User: The target is an SgcJ/EcaC family oxidoreductase from Pseudonocardia sp.

Target sequence: MTHPRAAKDADVDEIRRIVADIETGFNTKDGELTVRHFAEDGWSIGVTGVRVAGREALLDAHRTALAGPLRDQYARYRVGEIAFLRPDVAIAQKYAFATDPQGRPIELDHTMIALYVLVKDGGRWQVAARQNTMAPR

Starting nanobody, numbered sequentially: QVQLVEYGGGSVQAGGYLRLSCVASGSFLTSSAVGWYRQAPGKERELVASINFSGSTRYADSVKGRFTISRDNAKNTVYLQMNSLKPEDTAVYYCAAADPDDPEYIYWGQGTQVTVSS

Backbone model:
Amino acid sequence: MTHPRAAKDADVDEIRRIVADIETGFNTKDGELTVRHFAEDGWSIGVTGVRVAGREALLDAHRTALAGPLRDQYARYRVGEIAFLRPDVAIAQKYAFATDPQGRPIELDHTMIALYVLVKDGGRWQVAARQNTMAPR
Amino acid sequence: QVQLVEYGGGSVQAGGYLRLSCVASGSFLTSSAVGWYRQAPGKERELVASINFSGSTRYADSVKGRFTISRDNAKNTVYLQMNSLKPEDTAVYYCAAADPDDPEYIYWGQGTQVTVSS
Repeated sequence: MTHPRAAKDADVDEIRRIVADIETGFNTKDGELTVRHFAEDGWSIGVTGVRVAGREALLDAHRTALAGPLRDQYARYRVGEIAFLRPDVAIAQKYAFATDPQGRPIELDHTMIALYVLVKDGGRWQVAARQNTMAPR
Repeated sequence: QVQLVEYGGGSVQAGGYLRLSCVASGSFLTSSAVGWYRQAPGKERELVASINFSGSTRYADSVKGRFTISRDNAKNTVYLQMNSLKPEDTAVYYCAAADPDDPEYIYWGQGTQVTVSS
């Protein structure tokens, strides 16, 4: 798998910003921010295999979760490998673990892993798909 | 896949008490934020109580001091103790859980009816 170095630098920065915006949205309970970078027809699959398709449906799901069970839950994200399958198609790993409201880890948690599939369209990277996995401890 | 099942609903007179249980297959609830919701006829579903991963709780103003949410990780179960019940607490009660550490989905149980007679 190869990717040009020049595209890598700028594209890596943008992909990292996308994940950072999702983290900020999660921690500030801003559902719009958590879906802002999803493609209109993008989808996500949660840890139990439930698929939510379309940015509007994701927005509804995220707002409900962030106003409900996730209202007082916080996290820090760490971007792992970013691989470019083509100049305009990338996959990225993201690790998430729980924190207190000040960002201090509550416990070391390497069990929540997300795979992002991203596509650059019209000069902008978007999340085309996300899959969450919760590995057993 | 995760299945959430509510137990403990029923009919009780005003001033009474009930304890609801939410049980999940596997260990999903031990790593999740969990909420109890209720829906009365003709009303929207509302959050009643929630408990996050670290054990912090939140309650709707209408139930503070009367309801207590708690978690038993050994039994993979979340409880809602409902004391001093009122007719306005009559509703279908749902357990809900969300993917931990990422904003994705609420996974809903099928609901259990609570009816409080005056």

Model: Every structure and effect here is predicted, and no binding measurements are involved.

User: In the binder's CDR3, Asp99 touches target Gly46 and Val47, while Asp101 hydrogen-bonds to target Gln73 and touches Ala98. With p.Asp99Arg and p.Asp101Leu, would binding get stronger?

Model: Yes, it is predicted to get much stronger, and this mutant becomes the reference. Arg99 lies against target Val47, Thr48 and Met134. Leu101 keeps a Gln73 hydrogen bond through its backbone and nestles among target Ala75, Ala96, Phe97, Ala98 and Met112. That nonpolar pocket probably suits leucine better than a charge, though the mutations share the credit.

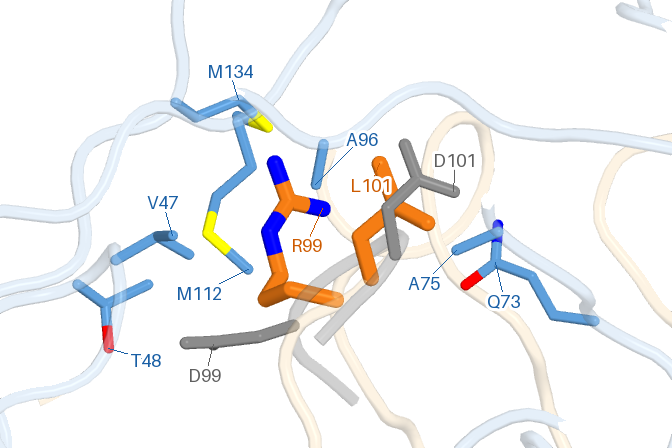
Mutations p.Asp99Arg and p.Asp101Leu near target Val47, Gln73 and Met112, with old side chains gray, new ones orange and target residues blue. The close-ups each come from a single predicted structure, whose polar contacts are dashed; only those that persist from model to model count as bonds in the text.

User: Binder Arg58, in CDR2, forms a salt bridge with target Asp72 but sits beside Arg71, and Leu101 occupies that pocket. Do p.Arg58Thr and p.Leu101Met sacrifice binding strength?

Model: No, predicted strength is preserved, and the reference stays. Thr58 hardly reaches the target, so losing attraction and repulsion together may even out. Met101, also nonpolar, fills much the same space as leucine.

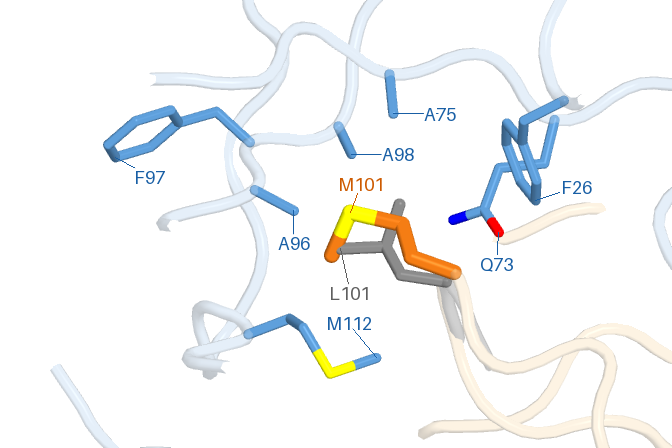
Mutation p.Leu101Met among target Ala96, Phe97 and Met112.

User: Binder Glu104, in CDR3, hydrogen-bonds to target Ser44, His62 and Asn132 and pairs with Arg130. Is p.Glu104Asp, together with p.Arg58Ser beside target Arg71 and Asp72, bad news for binding?

Model: No, it is predicted to be good news, and both mutations enter the reference. Asp104 keeps those polar partners and touches target Leu58, while Ser58 only grazes the target. The shorter acid may fit more neatly, but its effect is not isolated.

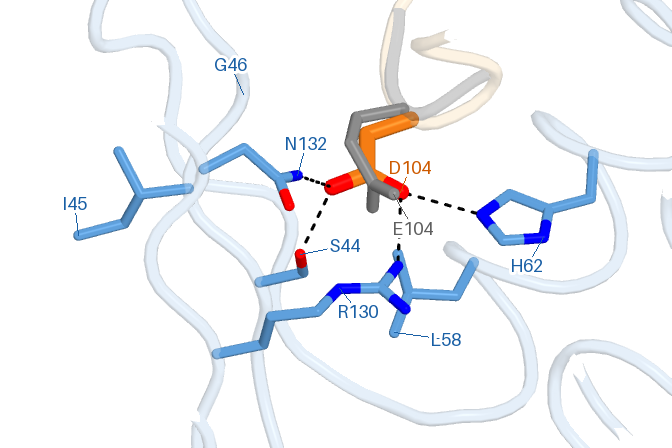
Mutation p.Glu104Asp beside target Ser44, His62, Arg130 and Asn132.

User: Binder Gly55, in CDR2, has no lasting target contact. Would p.Gly55Asp strengthen binding?

Model: No, predicted binding stays about the same, so the reference stands. Asp55 finds no steady partner either, which likely explains it.

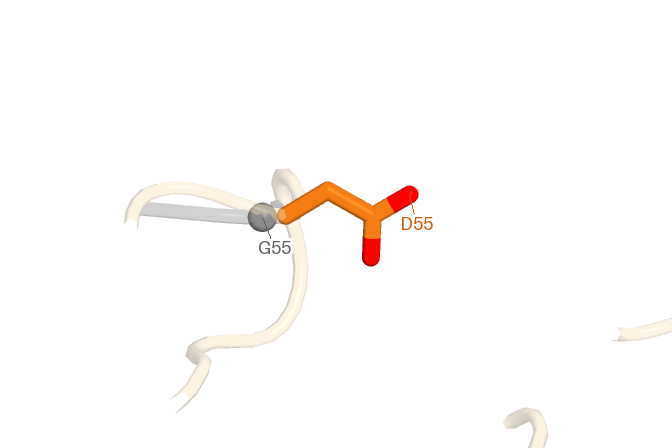
Mutation p.Gly55Asp, with no target residue close enough to draw.

User: Binder Leu101 sits in its pocket, and CDR3 Tyr107 hydrogen-bonds to target Thr48. Do p.Leu101Phe and p.Tyr107Arg cost binding strength?

Model: No, modelled strength holds about level, and neither is kept. Phe101 reaches further, to target Leu108 and Thr111, whereas Arg107 nearly lets go of Thr48. A gain may offset a loss, or both may matter little.

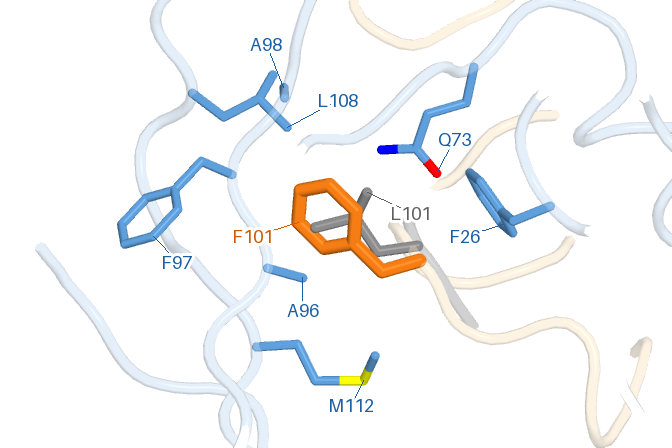
Mutation p.Leu101Phe among target Phe97, Leu108 and Met112.

User: In CDR3, binder Pro100 rests on target His110, and Asp104 holds its polar network around target Arg130. Are p.Pro100Arg and p.Asp104Gly bad news?

Model: Yes, predicted binding is far worse, so both are dropped. Arg100 pairs with target Glu107 but comes near the like-charged Arg137. Gly104 loses the hydrogen bonds and salt bridge. That loss is a plausible cause, though replacing proline with arginine and introducing glycine could also loosen the loop.

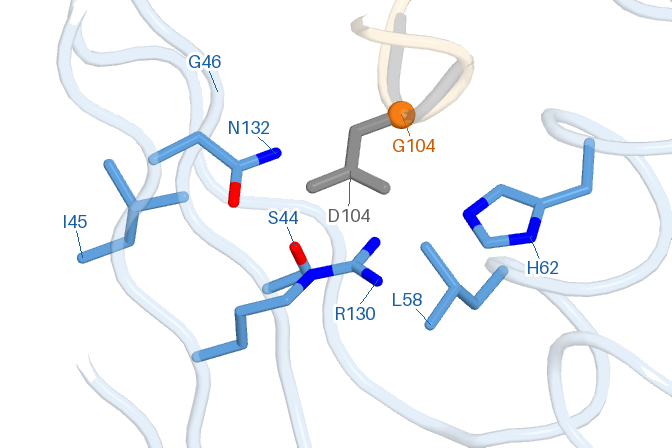
Mutation p.Asp104Gly near target Ser44, His62, Arg130 and Asn132.

User: In CDR1, binder Ser31 has no steady contact and Ala33 touches target Pro69. Would p.Ser31Asp and p.Ala33Gly make binding stronger?

Model: Yes, it is expected to strengthen, making this the reference. Asp31 just brushes target His110, and Gly33 scarcely meets Pro69, so their own contacts explain little. Binder Asn52 gains a hydrogen bond to the target Asp72 backbone, perhaps because removing a methyl group lets the surfaces settle.

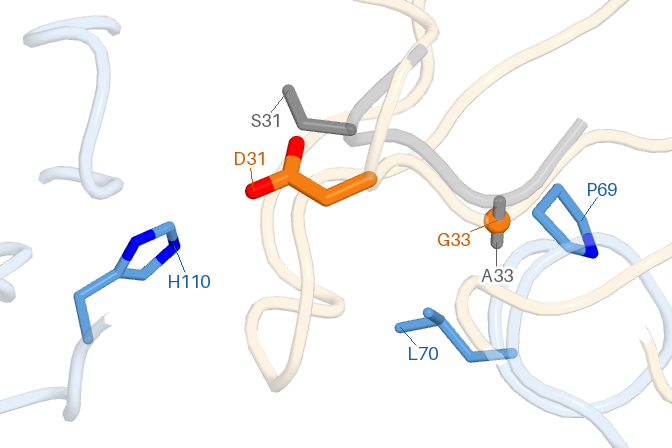
Mutations p.Ser31Asp and p.Ala33Gly near target Pro69, Leu70 and His110.

User: Binder Ser50, in CDR2, skims target Gly68, Arg71 and Asp72, while Asp104 pairs with target Arg130. Do p.Ser50Gln and p.Asp104Met sacrifice strength?

Model: Yes, a great deal of predicted strength is lost, and the reference stays. Gln50 hydrogen-bonds to target Asp72. Met104 fits against target Ser44, Gly46, Leu58 and His62 but makes none of the acid's polar bonds. Packing probably cannot replace them, although Gln50 may contribute to the decline.

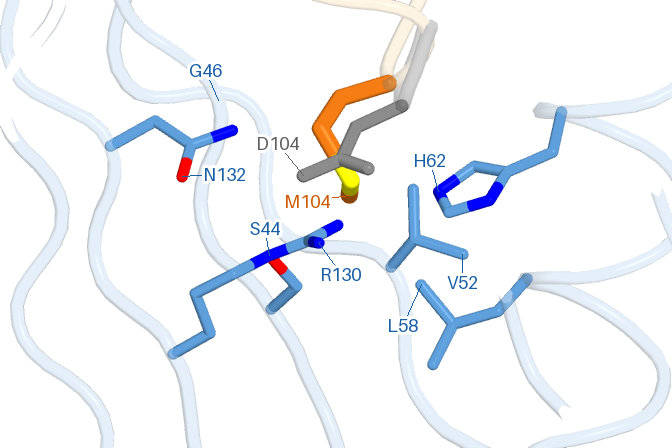
Mutation p.Asp104Met among target Ser44, Leu58, His62 and Arg130.

User: Binder Asp31 lightly touches target His110, and CDR3 Tyr105 leans on target Val50. Are p.Asp31Val and p.Tyr105His bad news?

Model: Yes, computed binding weakens, and both are discarded. Val31 has no steady contact, and His105 still meets Val50. A smaller, more polar ring may suit valine less well, or the acid at 31 may matter; the contacts do not settle it.

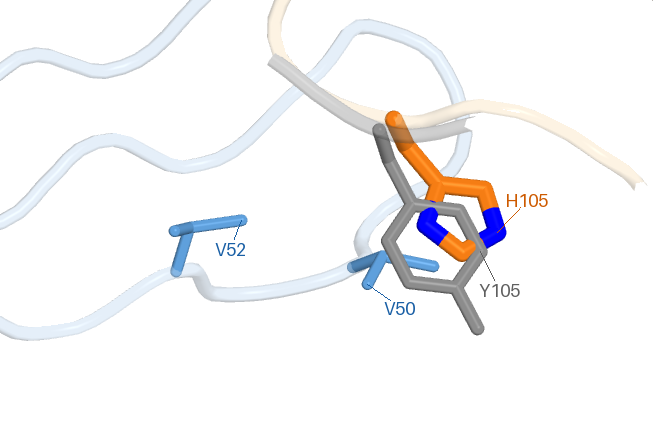
Mutation p.Tyr105His beside target Val50 and Val52.

User: Binder Tyr105 still lies on target Val50. Would p.Tyr105Phe alone strengthen binding?

Model: No, predicted binding is about unchanged, and the reference keeps tyrosine. Phe105 makes the same contact, suggesting the hydroxyl is dispensable.

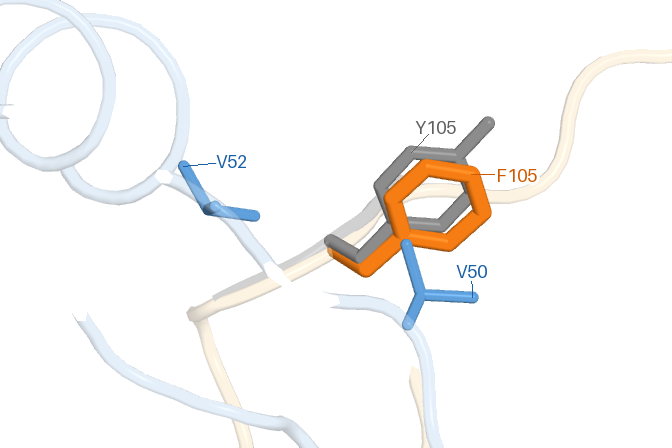
Mutation p.Tyr105Phe beside target Val50 and Val52.

User: Binder Gly33 grazes target Pro69, and Leu101 touches target Phe26, Ala96, Phe97 and Met112. Do p.Gly33Ala and p.Leu101Asp give up strength?

Model: Yes, predicted strength falls, so the reference holds. Ala33 touches target Pro69 and Gln73. Asp101 bonds with target Tyr77 and Lys94 but abandons most of the nonpolar pocket, probably a poor trade. Both mutations undo parts of earlier improvements, so either could be responsible.

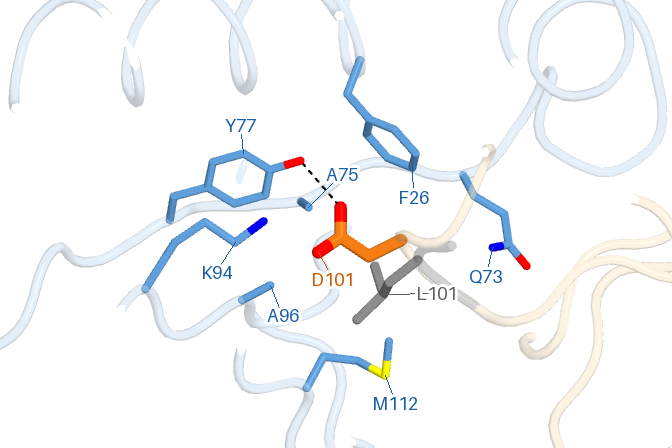
Mutation p.Leu101Asp near target Tyr77, Lys94 and Ala96.

User: Binder Ile106, in CDR3, sits against Thr64 and Ala65 on a target helix. Is p.Ile106Val bad news?

Model: No, the prediction is good news, and this mutant becomes the reference. Val106 keeps those contacts, while binder Asp102 gains contact with target Gly46 and binder Asp31 with target Leu108. The smaller side chain may let the loop seat better.

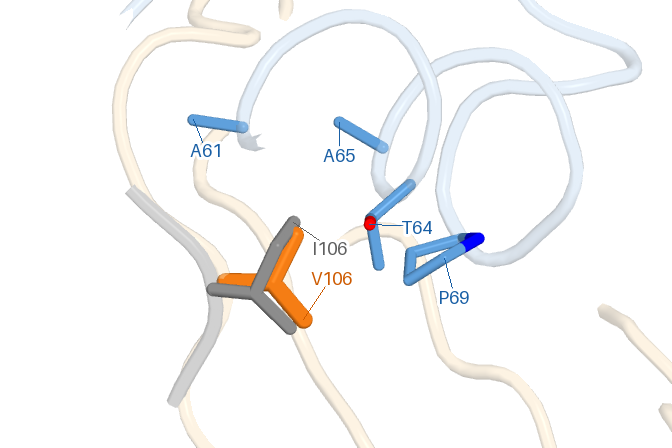
Mutation p.Ile106Val beside target Thr64 and Ala65.

User: Binder Gly33 only just reaches target Pro69 and Leu70. Would p.Gly33Leu make binding stronger?

Model: No, it is predicted to weaken instead, and glycine stays. Leu33 presses on target Pro69, Leu70 and Gln73, but binder Asp31 loses target Leu108, and binder framework Leu47 loses target Gly68. Bulk here may nudge neighboring surfaces apart, consistent with the alanine results.

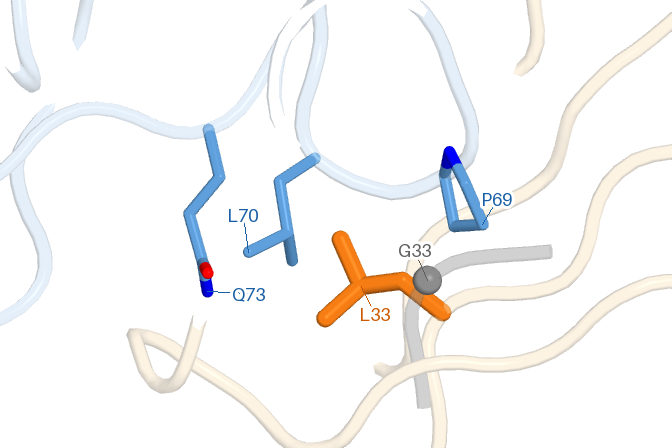
Mutation p.Gly33Leu against target Pro69, Leu70 and Gln73.

User: Binder Asp102, in CDR3, hydrogen-bonds to target Asn132 and the Val47 backbone, and Asp104 bonds with target Ser44, His62, Asn132 and Arg130. Do p.Asp102Gln and p.Asp104Phe sacrifice strength?

Model: Yes, modelled strength drops sharply, and neither is kept. Gln102 merely touches target Val47 and Met112, Phe104 lies toward target Ile22, Phe26 and Leu66, and the binder shifts position. Losing both acids' polar bonds likely unseats the loop.

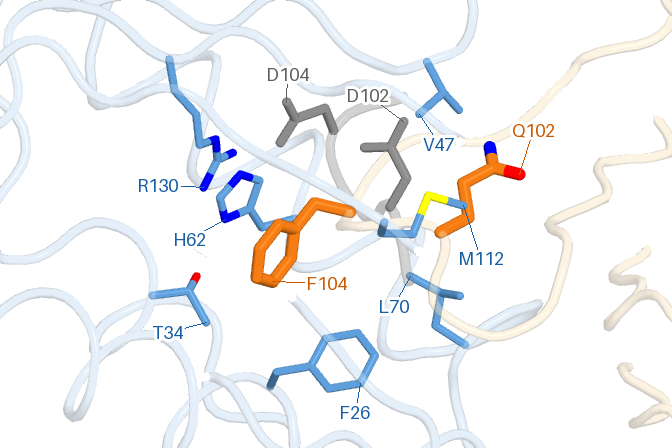
Mutations p.Asp102Gln and p.Asp104Phe near target Phe26, Val47, His62 and Arg130.

User: Binder Pro103, in CDR3, tucks against target Phe26, His62, Leu66 and Leu70. Is p.Pro103Trp bad news?

Model: Yes, predicted binding is much worse, and proline stays. Trp103 additionally reaches target Ile22 and Thr34, but binder Asp102 loses its hydrogen bond to target Asn132. The large ring probably distorts a loop that proline holds in shape.

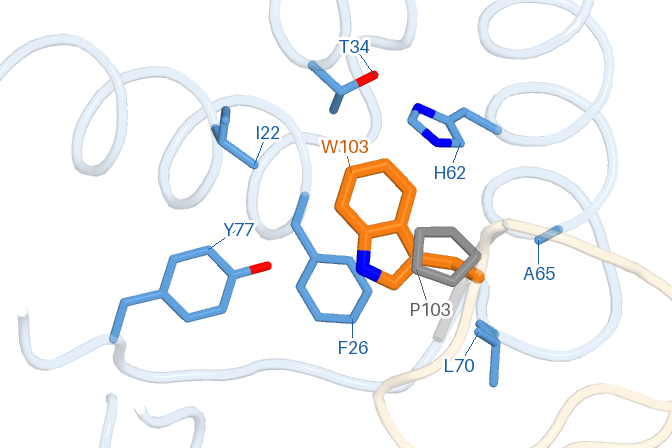
Mutation p.Pro103Trp among target Ile22, Phe26, Thr34 and His62.

User: Which design comes out best, and what does this target want?

Model: The best carries p.Ser31Asp, p.Ala33Gly, p.Arg58Ser, p.Asp99Arg, p.Asp101Leu, p.Glu104Asp and p.Ile106Val. It is predicted to bind far better than the start, with a confidently modelled interface.

Its sequence: QVQLVEYGGGSVQAGGYLRLSCVASGSFLTDSGVGWYRQAPGKERELVASINFSGSTSYADSVKGRFTISRDNAKNTVYLQMNSLKPEDTAVYYCAAARPLDPDYVYWGQGTQVTVSS

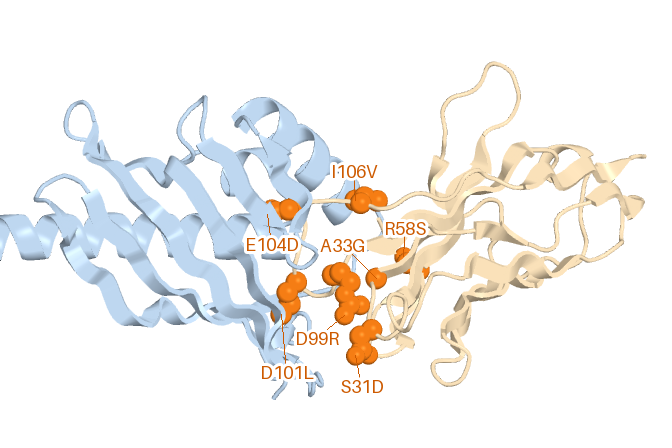
The final complex, with the target pale blue, the binder pale orange and side chains that differ from the start as orange spheres.

The predictions favor an interface carried by CDR3. Binder position 101 suits a nonpolar side chain in the pocket around target Ala96, Phe97 and Met112, with leucine, methionine and phenylalanine all appearing workable. Position 104 suits an acid facing target Ser44, His62, Asn132 and Arg130: every mutant without one is predicted to bind far worse, though each carries another mutation too. Between them, the models favor keeping Asp102 for its hydrogen bonds and Pro103 for its compact fit.

Around that core, they favor binder Arg99 along target Val47 and Thr48, tyrosine or phenylalanine at 105, valine at 106 and glycine at 33. Asp31 and Ser58 accompany predicted gains without being isolated. Avoid a charge at 101, loss of the acid at 104, and bulk at 33 or 103, where extra contacts come with weaker predicted binding.